The target is a GIY-YIG domain-containing protein from Candidatus Pacearchaeota.

Target sequence: MAWGRKKSGSVYFLRSTRANGAKQTYTGSTTRSVSTRLGEHKKSIGTKKSWVGRGTGVRLIGSFPSKNPRKAEATIKMRRRERFGY

Starting nanobody, numbered sequentially along the chain: QVQLQESGGGLVQAGGSLRLSCAASGRYFYFLTVGWFRQAPGKEREFVAAISSIGGSTKYVDSVKGRFTISRDNSKNTVYLEMNSLKPEDTAVYYCGATFFKDLDDFDEENMLYWGQGTQVTVSS

This is the structural model for those sequences.
Amino acid sequence: MAWGRKKSGSVYFLRSTRANGAKQTYTGSTTRSVSTRLGEHKKSIGTKKSWVGRGTGVRLIGSFPSKNPRKAEATIKMRRRERFGY
Amino acid sequence: QVQLQESGGGLVQAGGSLRLSCAASGRYFYFLTVGWFRQAPGKEREFVAAISSIGGSTKYVDSVKGRFTISRDNSKNTVYLEMNSLKPEDTAVYYCGATFFKDLDDFDEENMLYWGQGTQVTVSS
Repeated sequence: MAWGRKKSGSVYFLRSTRANGAKQTYTGSTTRSVSTRLGEHKKSIGTKKSWVGRGTGVRLIGSFPSKNPRKAEATIKMRRRERFGY
Repeated sequence: QVQLQESGGGLVQAGGSLRLSCAASGRYFYFLTVGWFRQAPGKEREFVAAISSIGGSTKYVDSVKGRFTISRDNSKNTVYLEMNSLKPEDTAVYYCGATFFKDLDDFDEENMLYWGQGTQVTVSS
């Protein structure tokens, strides 16, 4: 599990267009460049192999760097749920 | 983590001016879009103004254009709202909000990740 060093990266946010035309936010993290990861997401469109891939389009709407991108992603996901008052 | 703290509210005569400050703690300010919402008694919270992260693009609600100016000072991790020509209808609690979303069209209440506690602005006639 944590038997290697944690690696710096980024948390990023995508706007996904779903099959029905609705717009939804996807939060992810990567230890590679955000542009590389975005390219992978864009290539997945129409493949039905991932949540983003089951949509019809995607664009980057924000990002920030982190020394522990997986932990930062999880924190953001929790806060977004708390922000909705739920 | 980011914490937001508003200051600068108070009581002012119509036609007067105030400057609100929103100070951010933590290390992510550079990547935040920050702005202001307000809520008058018995009304829904409404967007007032926002300023993007780097580049400093701004957006205002129509009712404050020409009277309010939003700005940011990255060296102080602070966003300011200069409010001039204040009117009684500007009376509200003003809240600072922040998101990592870079597009000002996404600066909606539902997209805010962080909120301040609010500061009261009261404009008397």

All structures and outcomes here were computed, not measured in an experiment.

The first candidate made three changes in the nanobody's CDR3 loop: F100Y, L113Q and Y114Q. Phe100 had rested against the target's Phe13 and Phe64, Leu113 against its Arg79 and Arg80, and Tyr114 against its Arg79. The candidate was predicted to impair binding severely. Tyr100 kept both aromatic partners, but the glutamines only grazed the target, and the backbone hydrogen bond from position 113 to Arg79 disappeared. Trading greasy side chains for polar ones probably left the target's helix poorly covered.

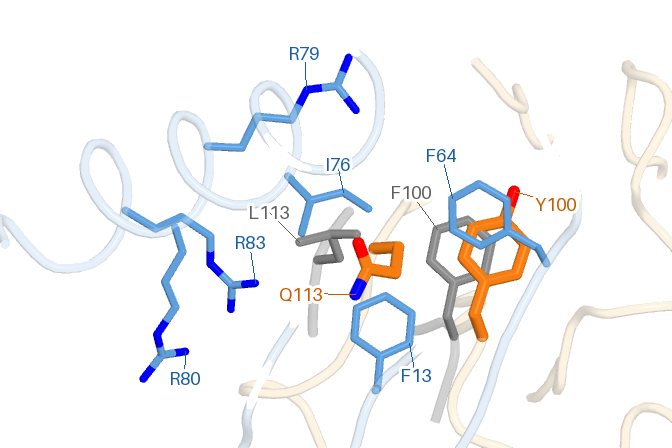
F100Y and L113Q near the target's Phe13, Phe64, Ile76 and Arg79, with old side chains gray, new ones orange and target residues blue. The close-ups each come from a single predicted structure, whose polar contacts are dashed; the text counts only contacts that most of the models share.

Back on the starting design, F31L in CDR1 was combined with F101H and L113E. Phe31 had touched the target's Phe64 and Pro65, Phe101 its Phe13, Thr25 and Ile61, and Leu113 its helical arginines. The predicted effect was strongly negative, and the nanobody could not be placed reliably. Glutamate might seem a good partner for arginine, but nonpolar packing may have mattered more here.

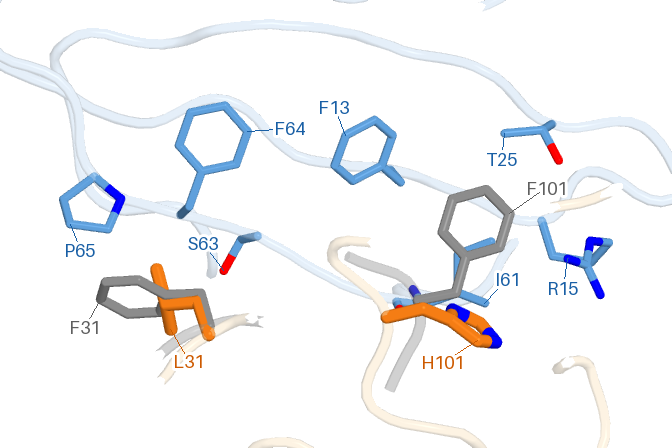
F101H and F31L, laid onto the earlier pose, with the target's Phe13, Ile61, Phe64 and Pro65.

Next, F31L was paired with F100W, changing two nanobody residues that both leaned on the target's Phe64. This pair was expected to enhance affinity and became the best design so far. Trp100 stayed against the target's Phe13 and Phe64, while Leu31 kept Phe64 and gave up Pro65. The nanobody's Tyr28 shifted from Phe64 to Pro65, and its Glu110 lost a hydrogen bond to the target's Arg83. Tryptophan's broader ring plausibly covered the aromatic patch better, though leucine may also have contributed.

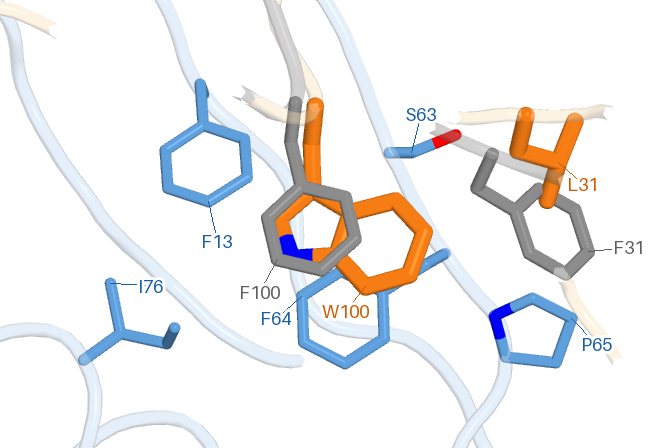
F100W and F31L beside the target's Phe13, Phe64 and Pro65.

On that design, D106W replaced an aspartate salt-bridged to the target's Arg15, and L113S shortened a leucine now lying against the target's Ile76 and Arg80. Together they were predicted to impair binding greatly. No dependable pose emerged, perhaps because a charge pair and a hydrophobic contact were removed at once.

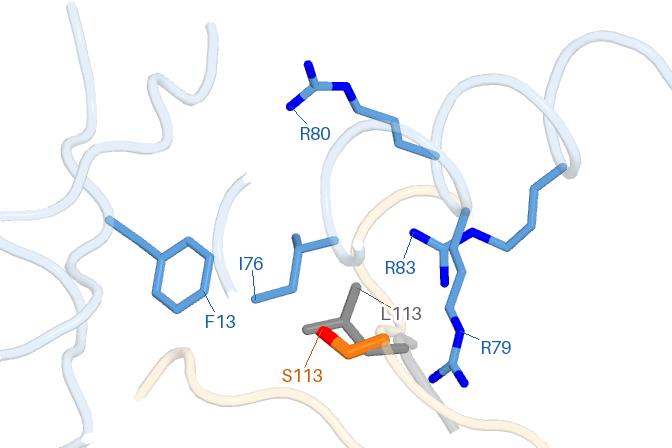
L113S with the target's Phe13, Ile76, Arg79 and Arg80.

Another candidate combined L31Y, at the contact with the target's Phe64, and L113V, at the contact with its Ile76 and Arg80. A large reduction in affinity was expected, and the binding position became uncertain. Valine is hydrophobic but may have been too short, or tyrosine may have crowded its neighbors.

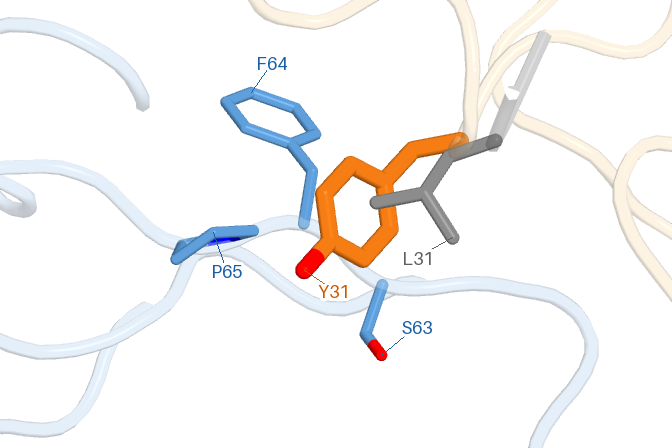
L31Y near the target's Ser63, Phe64 and Pro65.

F101Y and L113F followed. Phe101 had sat among the target's Phe13, Thr25, Ile61 and Arg80, while Leu113 had touched Ile76 and Arg80 and made a backbone hydrogen bond to Arg79. The predicted effect was positive, and both changes were carried forward. Tyr101 held on to Phe13 and Ile61 and formed a hydrogen bond to Arg80. Phe113 settled against the target's Phe13 and Ile76. Tighter hydrophobic packing and the new polar contact may have outweighed the loss of the Arg79 contacts from positions 113 and 114.

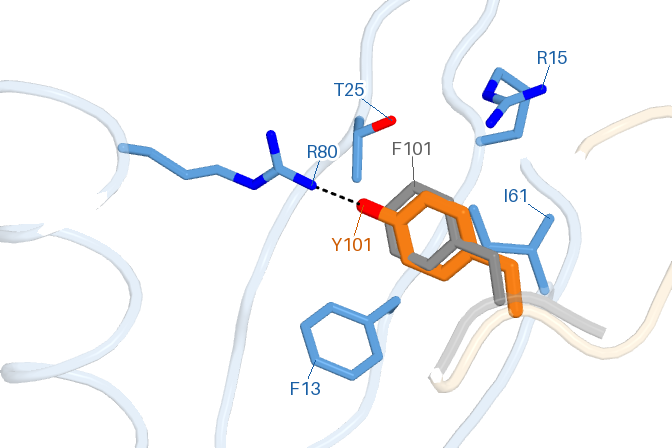
F101Y among the target's Phe13, Thr25, Ile61 and Arg80.

L31M and Y101I then altered the leucine touching the target's Phe64 and the tyrosine touching its Phe13, Ile61 and Arg80. This candidate was predicted to impair binding heavily relative to the best design so far, and its pose was unreliable. Both replacements were hydrophobic, so greasiness alone seemed insufficient; position 101 may have needed a large, flat ring.

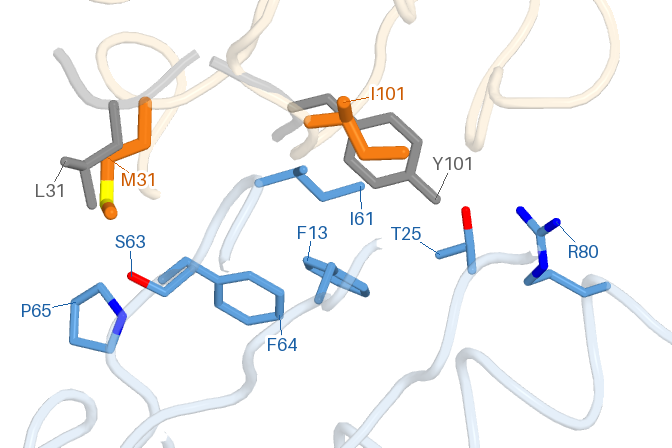
Y101I and L31M with the target's Phe13, Ile61, Phe64 and Arg80.

Y101N changed the same tyrosine, this time alongside D106Y at the salt bridge to the target's Arg15. The pair was expected to reduce affinity sharply, and again no trustworthy complex was found. Asparagine can form hydrogen bonds but offers little packing surface, and tyrosine lacks aspartate's charge. Either loss could have been responsible.

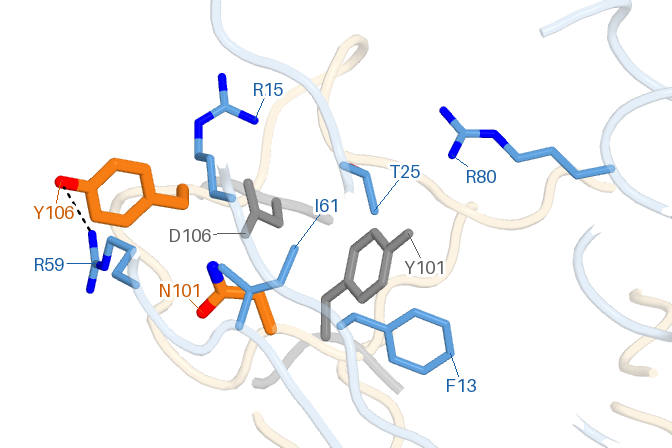
Y101N and D106Y near the target's Phe13, Arg15, Ile61 and Arg80.

R27S removed a positive charge in CDR1 close to the target's positive Lys67, while E109H changed a CDR3 residue that merely brushed the target's Arg83. The predicted effect was neutral, and neither change was kept. Ser27 made no lasting contact, and His109 still only skimmed Arg83. Any repulsion from Lys67 was probably minor, since long, flexible side chains can turn away from each other.

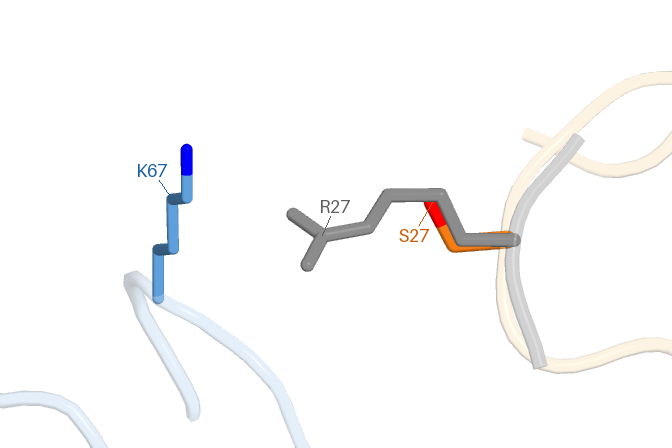
R27S beside the target's Lys67.

The next candidate carried Y28D and W100Y. Tyr28 had lain against the target's Pro65, and Trp100 against its Phe13 and Phe64. The changes were predicted to impair binding. Asp28 lost touch with the target, whereas Tyr100 kept the same partners with a smaller ring. Both may have reduced the nonpolar surface buried.

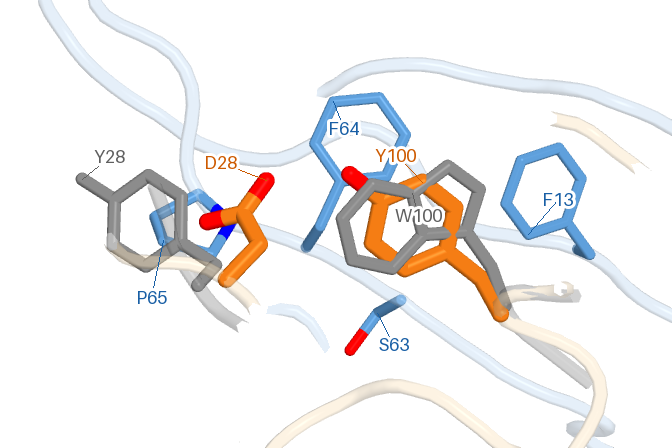
W100Y and Y28D with the target's Phe13, Phe64 and Pro65.

T33S in CDR1, with F107V and D108V in CDR3, changed three residues that had no consistent contact with the target. This candidate was expected to enhance affinity and became the best design so far. The new residues stayed clear of the target too, so their contacts did not explain the gain. An effect on loop shape was one possibility.

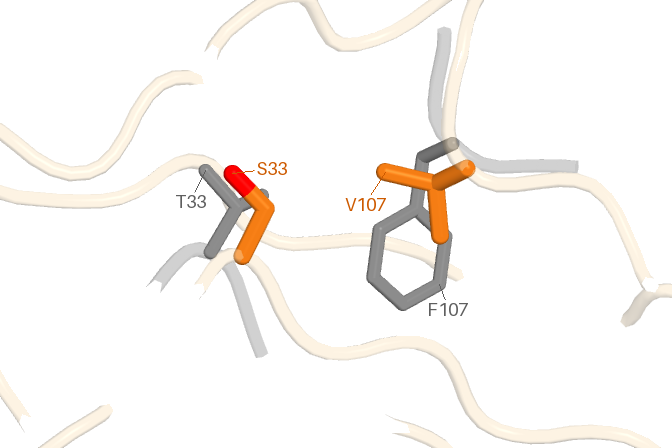
T33S and F107V, with no target residue close enough to be drawn.

From there, I54S in CDR2 was combined with W100Y and Y101F. Ile54 had lain away from the target. Trp100 had touched the target's Phe13 and Phe64, and Tyr101 its Phe13 and Ile61, now without the Arg80 hydrogen bond. The predicted effect was negative. Both new rings kept those partners and Phe101 added Thr25, but the nanobody's Lys102 stopped resting on Ile61. This was another setback involving W100Y, which suggested a preference for tryptophan without isolating it.

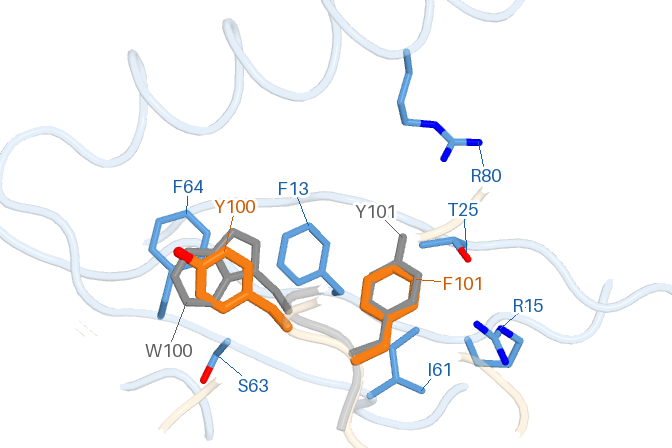
W100Y and Y101F near the target's Phe13, Thr25, Ile61 and Phe64.

Y101N returned with K102Y. Besides Tyr101's contacts with the target's Phe13 and Ile61, this involved Lys102, which lay against Ile61 and shared a backbone-to-backbone hydrogen bond with it. The candidate was predicted to impair binding drastically. The nanobody adopted a different pose, with Asn101 on the target's Phe64 and Tyr102 against its Phe64, Ala72, Thr75 and Ile76. These contacts apparently could not replace the original grip on the target's strand.

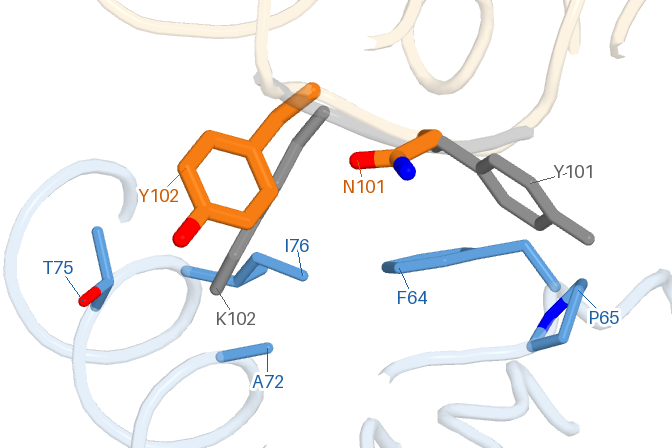
K102Y and Y101N, with the old binder laid onto the new pose, near the target's Phe64, Ala72, Thr75 and Ile76.

R27Q, W100I and M112W came next. Arg27 had been near the target's Lys67, Trp100 had covered its Phe13 and Phe64, and Met112 had made a backbone hydrogen bond to its Arg83. The predicted effect was strongly negative, with no clear placement on the target. Since an earlier candidate had tolerated losing Arg27, the missing ring at 100 or the added bulk at 112 seemed likelier causes.

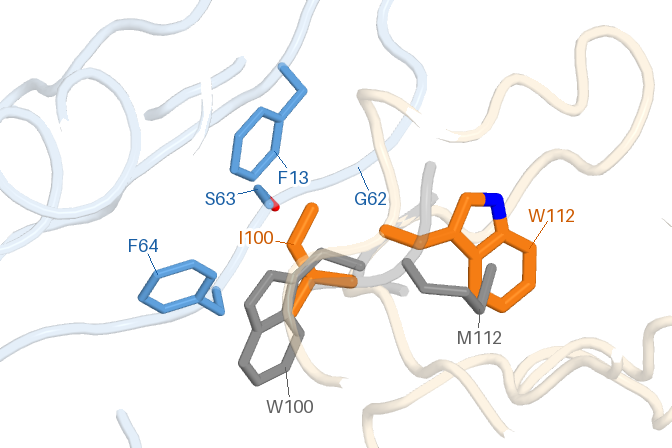
W100I and M112W with the target's Phe13, Ser63 and Phe64.

F113L and Y114R replaced the phenylalanine against the target's Phe13 and Ile76 and a tyrosine at the fringe of its Arg79. They were expected to reduce affinity greatly, and the pose was uncertain. Leucine had been compatible with earlier designs, so a positive charge beside the target's arginine-rich helix may have compounded any loss of packing.

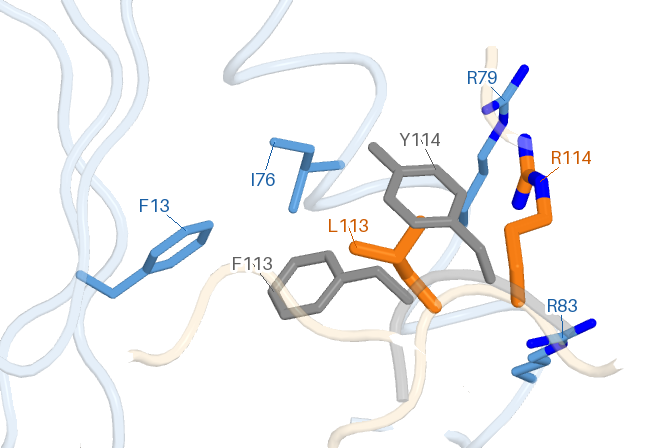
F113L and Y114R near the target's Phe13, Ile76, Arg79 and Arg83.

L31F, K102L and D106E changed the residues touching the target's Phe64, Ile61 and Arg15, respectively. Despite two conservative substitutions, the candidate was predicted to impair binding badly. Phe31 regained the target's Pro65, Leu102 kept the backbone bond and also touched Gly62, and Glu106 formed salt bridges to both Arg15 and Arg59. The contacts did not explain the decline, a reminder that more of them need not mean a better fit.

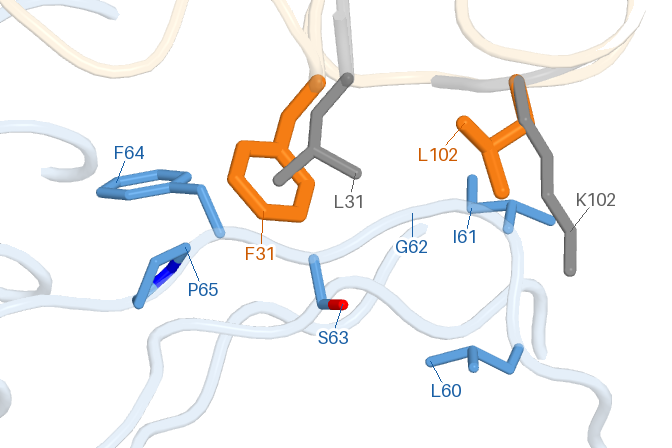
L31F and K102L along the target's Ile61, Gly62, Phe64 and Pro65.

Y101F, D106W and F113M altered the two rings flanking the target's Phe13 and the aspartate paired with its Arg15. A steep reduction in affinity was expected. Phe101 touched the target's Phe13, Thr25 and Ile61, Trp106 lay against Arg15 and Ile61 without a salt bridge, and Met113 kept Phe13 but lost Ile76. The missing charge pair and thinner packing on the helix were both plausible causes.

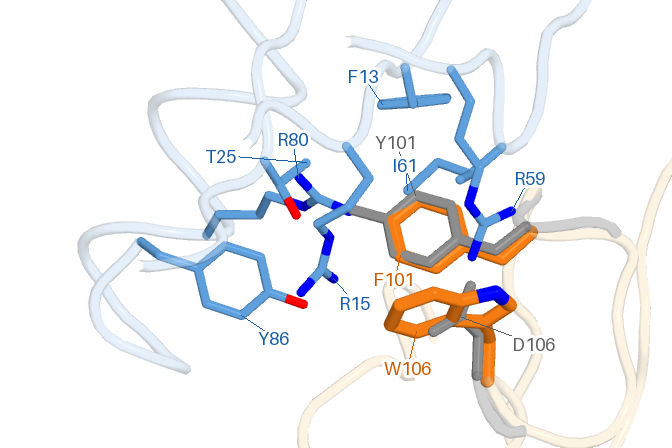
Y101F and D106W with the target's Phe13, Arg15, Thr25 and Ile61.

The best design overall carried F31L, T33S, F100W, F101Y, F107V, D108V and L113F. It had a confidently modelled interface and was predicted to improve binding greatly over the start.

Final sequence: QVQLQESGGGLVQAGGSLRLSCAASGRYFYLLSVGWFRQAPGKEREFVAAISSIGGSTKYVDSVKGRFTISRDNSKNTVYLEMNSLKPEDTAVYYCGATWYKDLDDVVEENMFYWGQGTQVTVSS

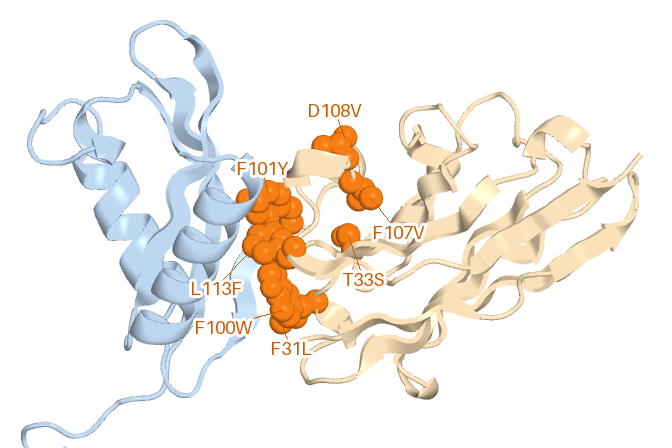
The final complex, with the target pale blue, the binder pale orange and side chains that differ from the start as orange spheres.

For this target, the predictions favored a cluster of large CDR3 rings around its Phe13. The nanobody's Trp100 reached from there to Phe64, Tyr101 to Ile61 and Phe113 to Ile76. In CDR1, Leu31 and Tyr28 covered the target's Phe64 and Pro65. Around this hydrophobic center, Lys102 formed a backbone bond with the target's Ile61, and Met112 another with its Arg83. Acidic side chains suited the basic residues on the target's strands, with Asp106 pairing with Arg15 and Asp103 with Arg59. The predictions also favored Ser33, Val107 and Val108 as a group, away from the interface.

They disfavored candidates with small or polar side chains at 113, anything but a large ring at 100 or 101, a replacement for Asp106, or arginine at 114 beside the target's positive helix. Because every candidate combined changes, these preferences were patterns across candidates, with no single substitution tested alone.